# Recognizing a loop-rich site on a histidine phosphatase family protein

A helical binder faces a mixed chemical problem at this site, which lies largely in loops. Nonpolar side chains that favor burial sit beside charged groups and exposed backbone, which give up water readily only if offered another partner. The target is a histidine phosphatase family protein from Alphaproteobacteria, and the binder is a 64-residue miniprotein that meets it with two helices.

Target sequence: MLLVRHGESAWNVVFGELRIDTGIADPELTATGREQAQSAAAQLAGQGVERLLASPYRRTLETASIIADTLGLDIEVEPLVRERCAFSCDQGSPPELLRRRWPSLDFTGLEPDWWGRRIESVDALQLRATEFIRRAALDPARERTAVVSHWGFILAATGRSVDNADIVRLPEAVPL

Starting binder: HLSPEKRELYQEIVKGLKKRIRYFEDILDEMGDDDPEEEIDLNEYALRQSQEHLAKIERILADN

The predicted pose of the binder on its target:
């Protein structure tokens, strides 16, 4: 199973420049972020990807949409791979807004405040990452699946700090 | 000097940070003795950081 960090968003640009949390929820990709997503799609095209999961944030859904268009895939929404709720960008959009923007995607079962409202602890993130690894190990499709997720989730799941649109492999088991 | 585009962006950041401060004030008012101290501390830190960031961006706007 492959993990892809979303492309650059406006939040990433402002934070990199000023070290300020923008106060702006659920930002979209920049033009650079869209180019990064196109490059990731090209890298995935040679790797036998037949199934695409995405976190419910706009930045991950936009990245996943670019990949899906290139690979001819549908997107499955997966809240378990959402970012650690820590900054303003990690406040999500309500499912109703997401359905208007992506009417072909299934958001059934997504809670109105699916991102959790409160700041998430690192331990809570690690528990989610461990659960996803356990579920992936039992999934017969794992070797043909790509997942569009976030820096914090990928770090918790893999121990790797990655750049926007980097692709890394999900480990088969959490070491004890 | 700020470009018109950056000035508009920074004004949106001010608006967002004021909303985020109110949001965490409400969250902390909801929290009580039943909530873990670590969780309270995380949300208090988020409030303080939002206040510091608001002060920083407001200074940038005032100076430009």
């Amino acid at each position: 199973m492959l993990l892809v960090r979303h492309g650059e968003s406006a939040w990433n640009v402002v934070f990199g420049e000023l070290r300020i949390d923008t106060g702006i929820a659920d930002p979209e990709l920049t033009a650079t972020g869209r180019e990064q997503a196109q490059s990731a799609a090209a890298q995935l095209a040679g790797q036998g990807v037949e199934r695409l999961l995405a976190s419910p944030y706009r930045r991950t859904l936009e990245t996943a949409s670019i990949i899906a268009d290139t690979l001819g895939l549908d997107i499955e929404v997966e809240p378990l791979v959402r970012e650690r709720c820590a900054f303003s960008c990690d406040q999500g959009s309500p499912p109703e807004l997401l359905r208007r923007r992506w009417p072909s995607l299934d958001f059934t079962g997504l809670e109105p405040d699916w991102w959790g409202r409160r700041i998430e602890s690192v331990d809570a993130l690690q528990l989610r990452a461990t659960e996803f690894i356990r579920r992936a190990a039992l999934d017969p499709a794992r070797e043909r699946t790509a997942v569009v997720s976030h820096w914090g989730f990928i770090l918790a799941a893999t121990g790797r700090s990655v750049d926007n649109a980097d692709i890394v492999r999900l480990p088969e088991a959490v070491p004890l | 000097h700020l470009s018109p585009e950056k000035r508009e962006l920074y004004q949106e950041i001010v608006k967002g940070l004021k909303k985020r401060i109110r949001y965490f004030e409400d969250i902390l008012d909801e929290m009580g003795d039943d909530d873990p101290e670590e969780e309270i501390d995380l949300n208090e830190y988020a409030l303080r950081q939002s206040q510091e960031h608001l002060a920083k961006i407001e200074r940038i706007l005032a100076d430009n």

Every structure and outcome here is computed, and none rests on measurement. Each candidate is built on the current lead, the best design so far, and compared with it. Target residues are labelled as such; all others belong to the binder.

## The target's first helix and adjoining loop

Candidate 1 is Y10→F/K56→N/I60→V. Y10, in helix 1, rests on target L18. In helix 2, K56 hydrogen-bonds to that residue's backbone and lies against target I20, while I60 grazes target L18. The bottom line is far poorer predicted binding. No reliable pose emerges, so new contacts cannot be read, though trimming several neighbors of target L18 together may undermine this edge.

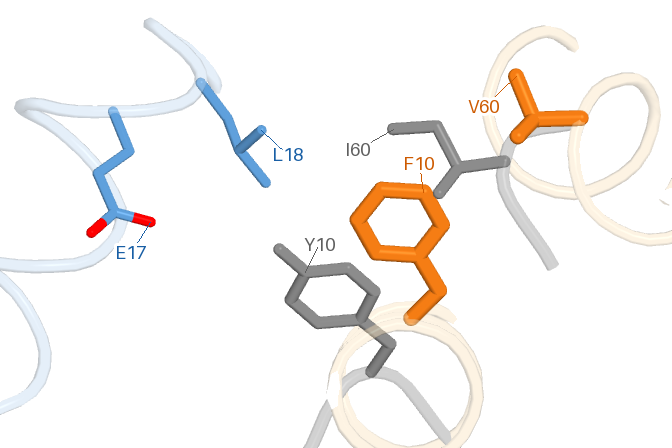
Y10→F and I60→V near target E17 and L18, with old side chains gray, new ones orange and target residues blue. Throughout, dashed lines are the polar contacts of just the one model drawn; the text follows the consensus of the predictions, so the two can differ.

Candidate 2 is G16→A/R20→Y, in helix 1. G16 skims target G23; R20 forms a salt bridge with target D21, bonds to the target A86 backbone and leans on target F87 and S88. The pair leaves the modelled hold tighter, and this becomes the current lead. A16 settles against target G23 and I24. Y20 covers target G23, S88 and Q91 and bonds to the target S88 backbone, while Y23 also reaches target Q91. Closer packing plausibly outweighs the lost salt bridge, although the credit cannot be divided.

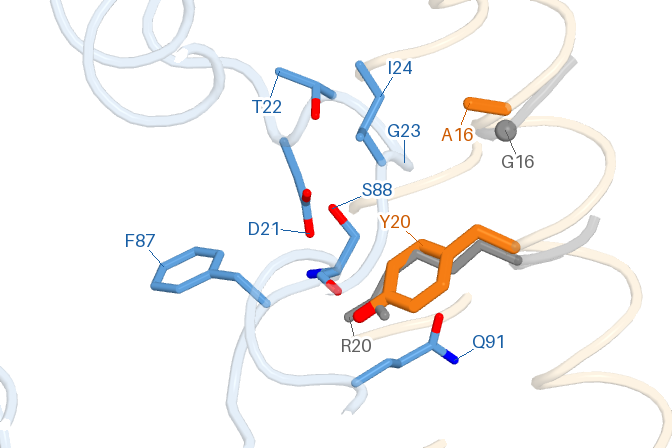
R20→Y and G16→A beside target D21, G23, I24, S88 and Q91.

Candidate 3, A16→L/Y20→L, replaces the new residues on target G23, I24, S88 and Q91. It is predicted to make a much looser binder. L16 gains no partners, L20 retains only packing on target S88, and L17 leaves target G23. Leucine probably cannot replace tyrosine's flat ring and hydroxyl, and may crowd position 16.

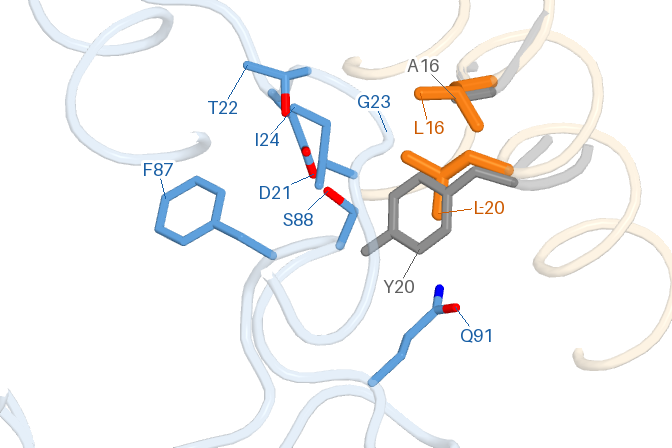
Y20→L and A16→L near target G23, I24, S88 and Q91.

Candidate 4 is I13→H/E30→Q/H53→Y. In helix 1, I13 sits on target V14 and T22, and E30 pairs with target R117. H53, in helix 2, touches target I20 and D21 and bonds to the latter's backbone. The computed verdict is a greatly impaired binder. H13 keeps its neighbors, but Q30 only brushes target R117 and Y53 packs without the hydrogen bond. Either polar loss could contribute, as could histidine's poorer match to a valine surface.

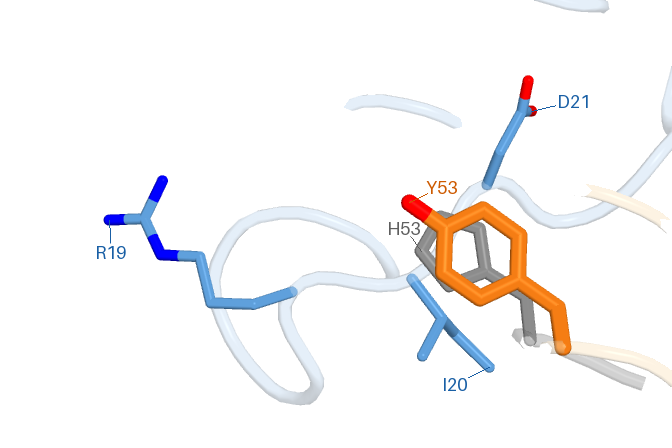
H53→Y beside target R19, I20 and D21.

Candidate 5, I13→D/K56→Q, alters residues lying on target V14 and T22, and on target I20, respectively. So edited, the binder is expected to bind far less strongly. The model finds no dependable pose. The cost of stripping water from aspartate against a nonpolar patch is one plausible cause.

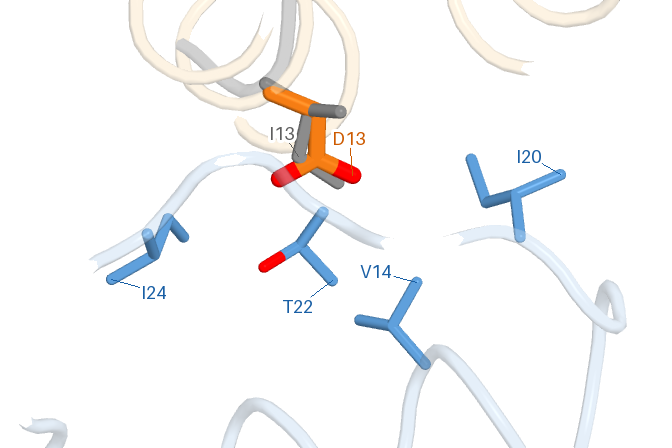
I13→D, laid onto the earlier design's pose, near target V14 and T22.

## The arginine pair

Candidate 6 is L17→S/E39→D. L17, in helix 1, covers target T22 and G23; E39, in helix 2, packs and forms a salt bridge with target R118. On balance, predicted binding is about unaffected, and the current lead stays. S17 bonds to the target T22 backbone, while the shorter D39 loses steady contact. The changes may offset each other, or both may be minor.

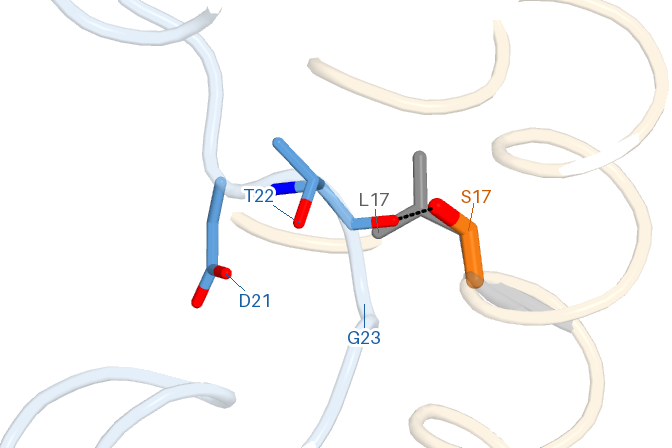
L17→S beside target D21, T22 and G23.

Candidate 7, E30→A/M31→R, replaces the acid paired with target R117 and the loop methionine lying on target R118. It leaves the computed hold looser. Neither new residue keeps a steady contact, I27 slips off target R117, and N43 loses its bond to the target I119 backbone. Removing a negative charge and adding a positive one probably suits the arginines poorly.

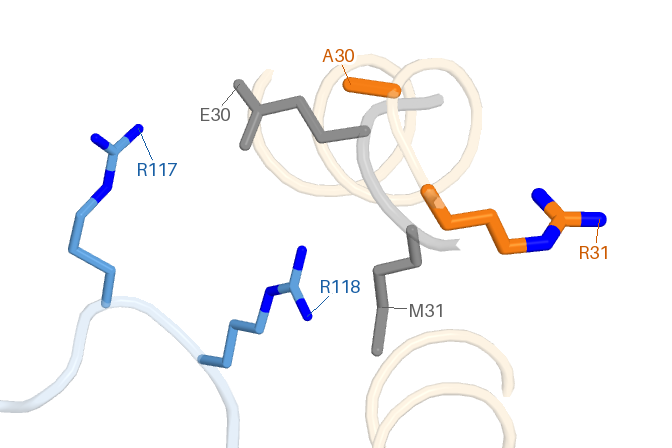
E30→A and M31→R near target R117 and R118.

Candidate 8 is E39→R/K56→M, changing a salt-bridge partner of target R118 and a residue resting on target I20. The model suggests a looser binder. R39 still touches target R118 and bonds to the target I119 backbone; M56 stays on target I20. Since candidate 6 tolerates losing this bridge, repulsion between arginines is a likelier explanation, though M56 may contribute.

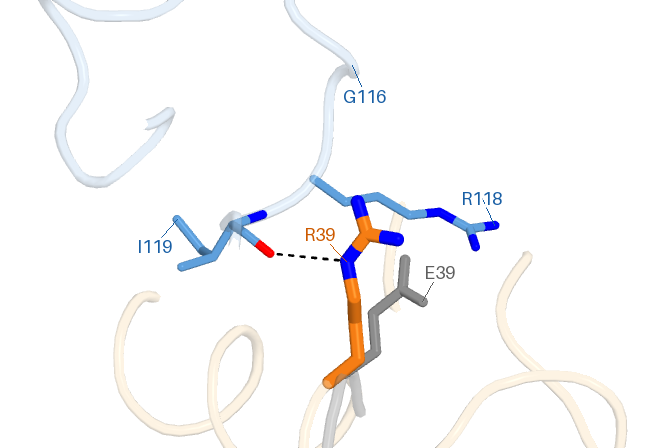
E39→R beside target G116, R118 and I119.

## The loop backbone and the target I119 surface

Candidate 9 is D34→E/D41→E/H53→S. Neither D34, in the connecting loop, nor D41, in helix 2, steadily touches the target. H53 lies on target I20 and D21, bonding to the latter's backbone. The modelled verdict is a roughly equivalent binder, so the current lead stands. The glutamates remain uninvolved, S53 keeps the bond and the target I20 contact, and I60 settles on target L18. A small polar side chain apparently suffices at 53.

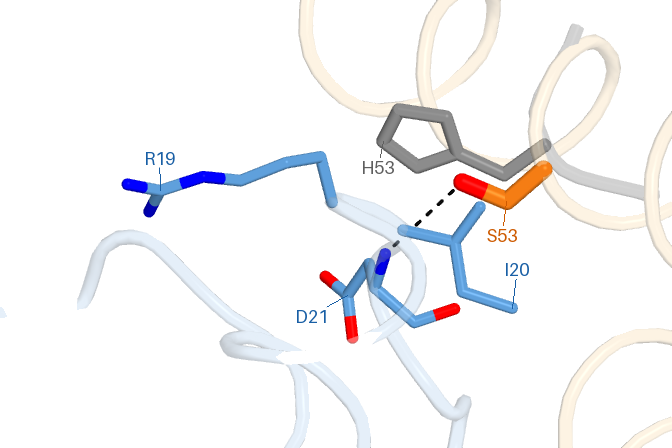
H53→S near target R19, I20 and D21.

Candidate 10, L17→V/Y20→A, shrinks the residue on target T22 and G23 and the ring spanning target G23, S88 and Q91. With these substitutions the binder should, by prediction, bind much less strongly. V17 reaches only target T22, and A20 scarcely meets target G23 and S88. Position 17 has already tolerated serine, so the missing ring is the stronger suspect.

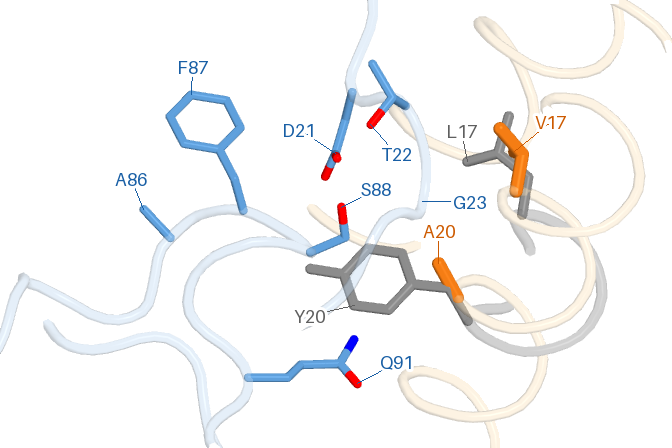
Y20→A and L17→V near target T22, G23, S88 and Q91.

Candidate 11 is F24→L/D34→E/H53→S. F24, in helix 1, rests on target I119, D34 has no steady partner, and H53 engages target I20 and the target D21 backbone. The net result is improved predicted binding, and all three substitutions enter the current lead. L24 and E34 make no steady target contact, while S53 and I60 behave as in candidate 9. That comparison points toward F24→L, although D41 also differs, and the contacts do not explain the gain.

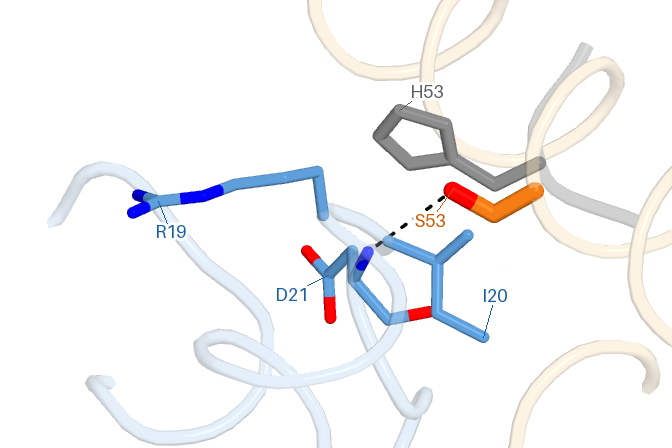
H53→S with target R19, I20 and D21.

Candidate 12 is L17→S/Q49→N/E58→K. L17 lies on target T22 and G23, whereas Q49 and E58, in helix 2, lack steady partners. The set leaves the predicted hold tighter and becomes the current lead. S17 only skims its former neighbors, N49 brushes target D21 and F87, K58 stays free, and S53 now packs against target D21. The loop may seat more closely, but these light contacts identify no single cause.

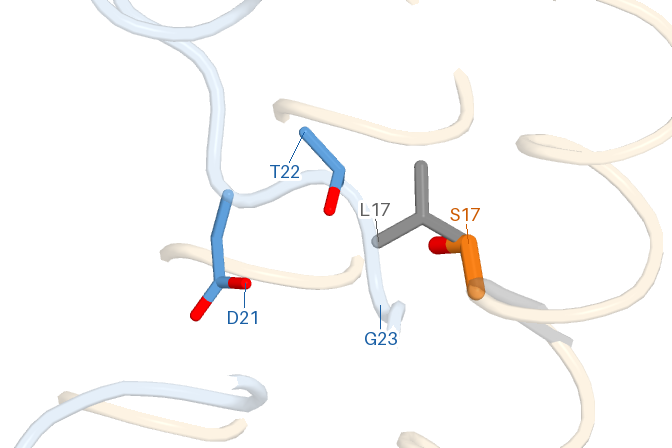
L17→S next to target D21, T22 and G23.

Candidate 13 is L9→V/Y20→G/L42→G. L9, in helix 1, grazes target V14; Y20 spans target G23, S88 and Q91; and L42, in helix 2, covers target I119 and S121. The result is predicted to be a far looser binder. V9 and G20 lack steady contact, G42 hardly reaches target I119, and I57 leaves target I20, although S17 bonds to the target T22 backbone. The glycines probably both sacrifice packing and destabilize their helices.

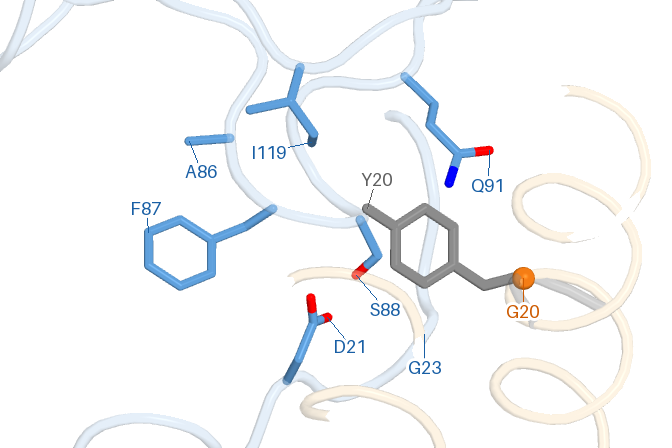
Y20→G near target G23, F87, S88 and Q91.

## The two ends of the interface

Candidate 14 is L9→K/I13→A/E30→D. L9 skims target V14, I13 covers target V14 and T22, and E30 pairs with target R117. The predicted verdict is a severely impaired binder. K9 packs on target V14, but A13 only grazes target T22, D30 forms no salt bridge, and S53 packs less against target D21. New bonds from Y10 to target E17 and S17 to target T22, plus Y20 packing on target F87, seem unable to compensate for the shortened side chains.

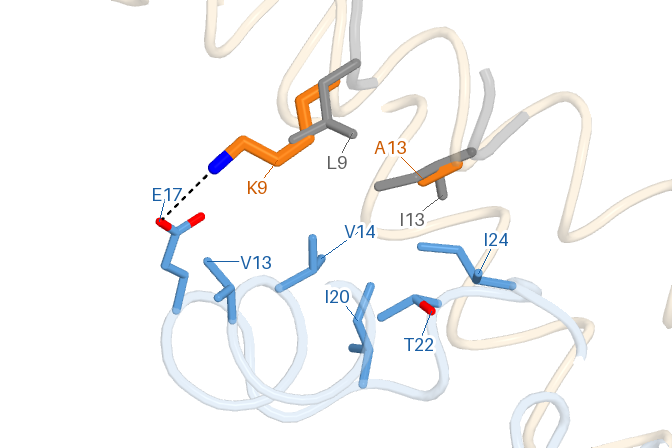
I13→A and L9→K near target V14, E17 and T22.

Candidate 15 is I27→M/M31→F/S53→N. I27, in helix 1, lies against target R117 and R118, M31 against target R118, and S53 against target I20 and D21 with its backbone bond. Thus modified, the binder is expected to bind far less strongly. M27 and F31 keep the same partners and S17 bonds to target T22, but N53 loses target D21 and I60 leaves target L18. Disruption around position 53 is the most visible explanation, though poorer fit beside the arginines remains possible.

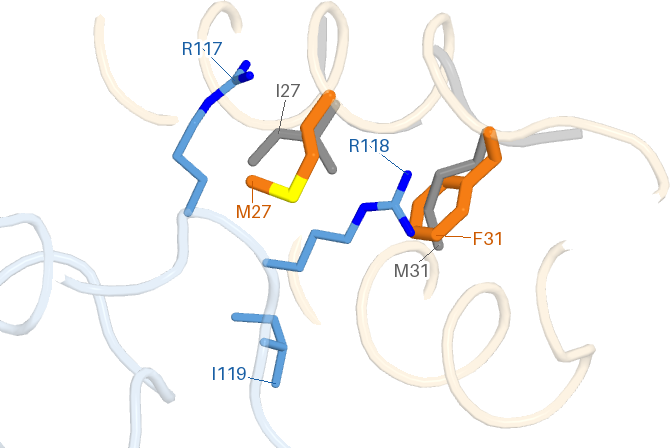
I27→M and M31→F beside target R117, R118 and I119.

Candidate 16 is L9→E/S53→E/I57→E. L9 brushes target V14, S53 engages target I20 and D21, and I57, in helix 2, rests on target I20. The upshot is much poorer computed binding. E9 still grazes target V14 and the other glutamates touch target I20, but the bond to target D21 disappears. I13, K56 and I60 also lose target V14, I20 and L18, respectively. Carboxylates likely suit neither this nonpolar patch nor the nearby aspartate.

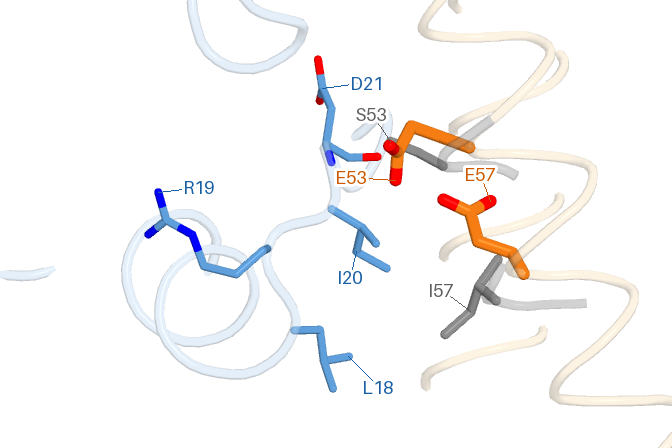
S53→E and I57→E near target L18, I20 and D21.

Candidate 17 is N43→D/S50→A/S53→H, all in helix 2. N43 packs on target I119 and bonds to its backbone, S50 grazes target D21, and S53 engages target I20 and D21. These changes leave the modelled hold looser. D43 and H53 preserve their predecessors' contacts, A50 loses touch, and S17 bonds to target T22. D43 gains a salt bridge to target R118 as D35 loses its own, suggesting an exchange with no net benefit; the decline itself is not clearly explained.

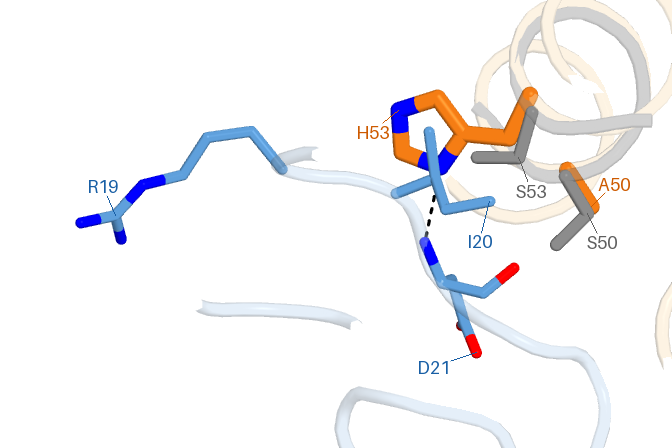
S53→H and S50→A beside target R19, I20 and D21.

Candidate 18 is L9→G/I27→T/D35→N. L9 skims target V14, I27 lies along both target arginines, and D35, in the loop, pairs with target R118. The prediction is a looser binder. G9 loses contact, T27 retains only target R118, and N35 merely brushes it. Reduced packing and lost charge pairing could both contribute.

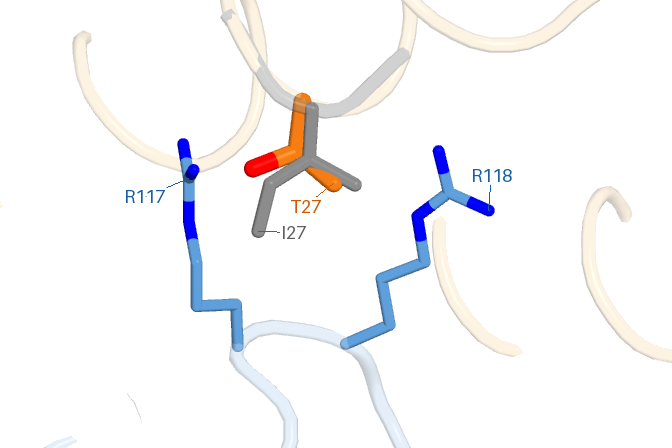
I27→T next to target R117 and R118.

## The assembled interface

The best design overall is candidate 12, carrying G16→A/L17→S/R20→Y/F24→L/D34→E/Q49→N/H53→S/E58→K. It is predicted to bind far better than the starting design, with a confidently modelled interface.

Final binder: HLSPEKRELYQEIVKASKKYIRYLEDILDEMGDEDPEEEIDLNEYALRNSQESLAKIKRILADN

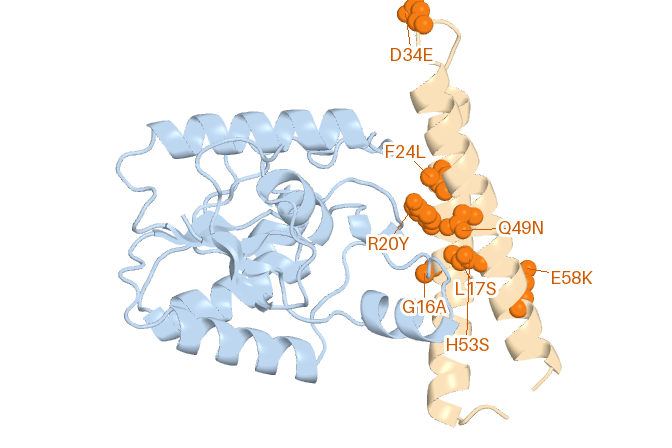
The final complex, with the target pale blue, the binder pale orange and side chains that differ from the start as orange spheres.

Because substitutions come in groups, preferences at single positions remain inferences. Along helix 1, the predictions favor nonpolar I13 on target V14 and T22, small A16 against target G23 and I24, and Y20 across target G23, S88 and Q91. Every candidate that replaces Y20 or I13 fares far worse. Position 17 accepts serine, and leucine appears preferable to phenylalanine at 24.

Around target R117 and R118, the models favor acids with enough reach, notably E30 and D35, alongside packing from Y23, I27 and M31; the E39 salt bridge seems more expendable. L42, N43 and A46 cover target I119. Position 53 suits serine or histidine, which preserve the bond to the target D21 backbone, while Y10, K56, I57 and I60 enclose target L18 and I20. The predictions argue against positive charge beside the arginines, carboxylates on the nonpolar patches, and glycine or alanine in place of the large packing residues.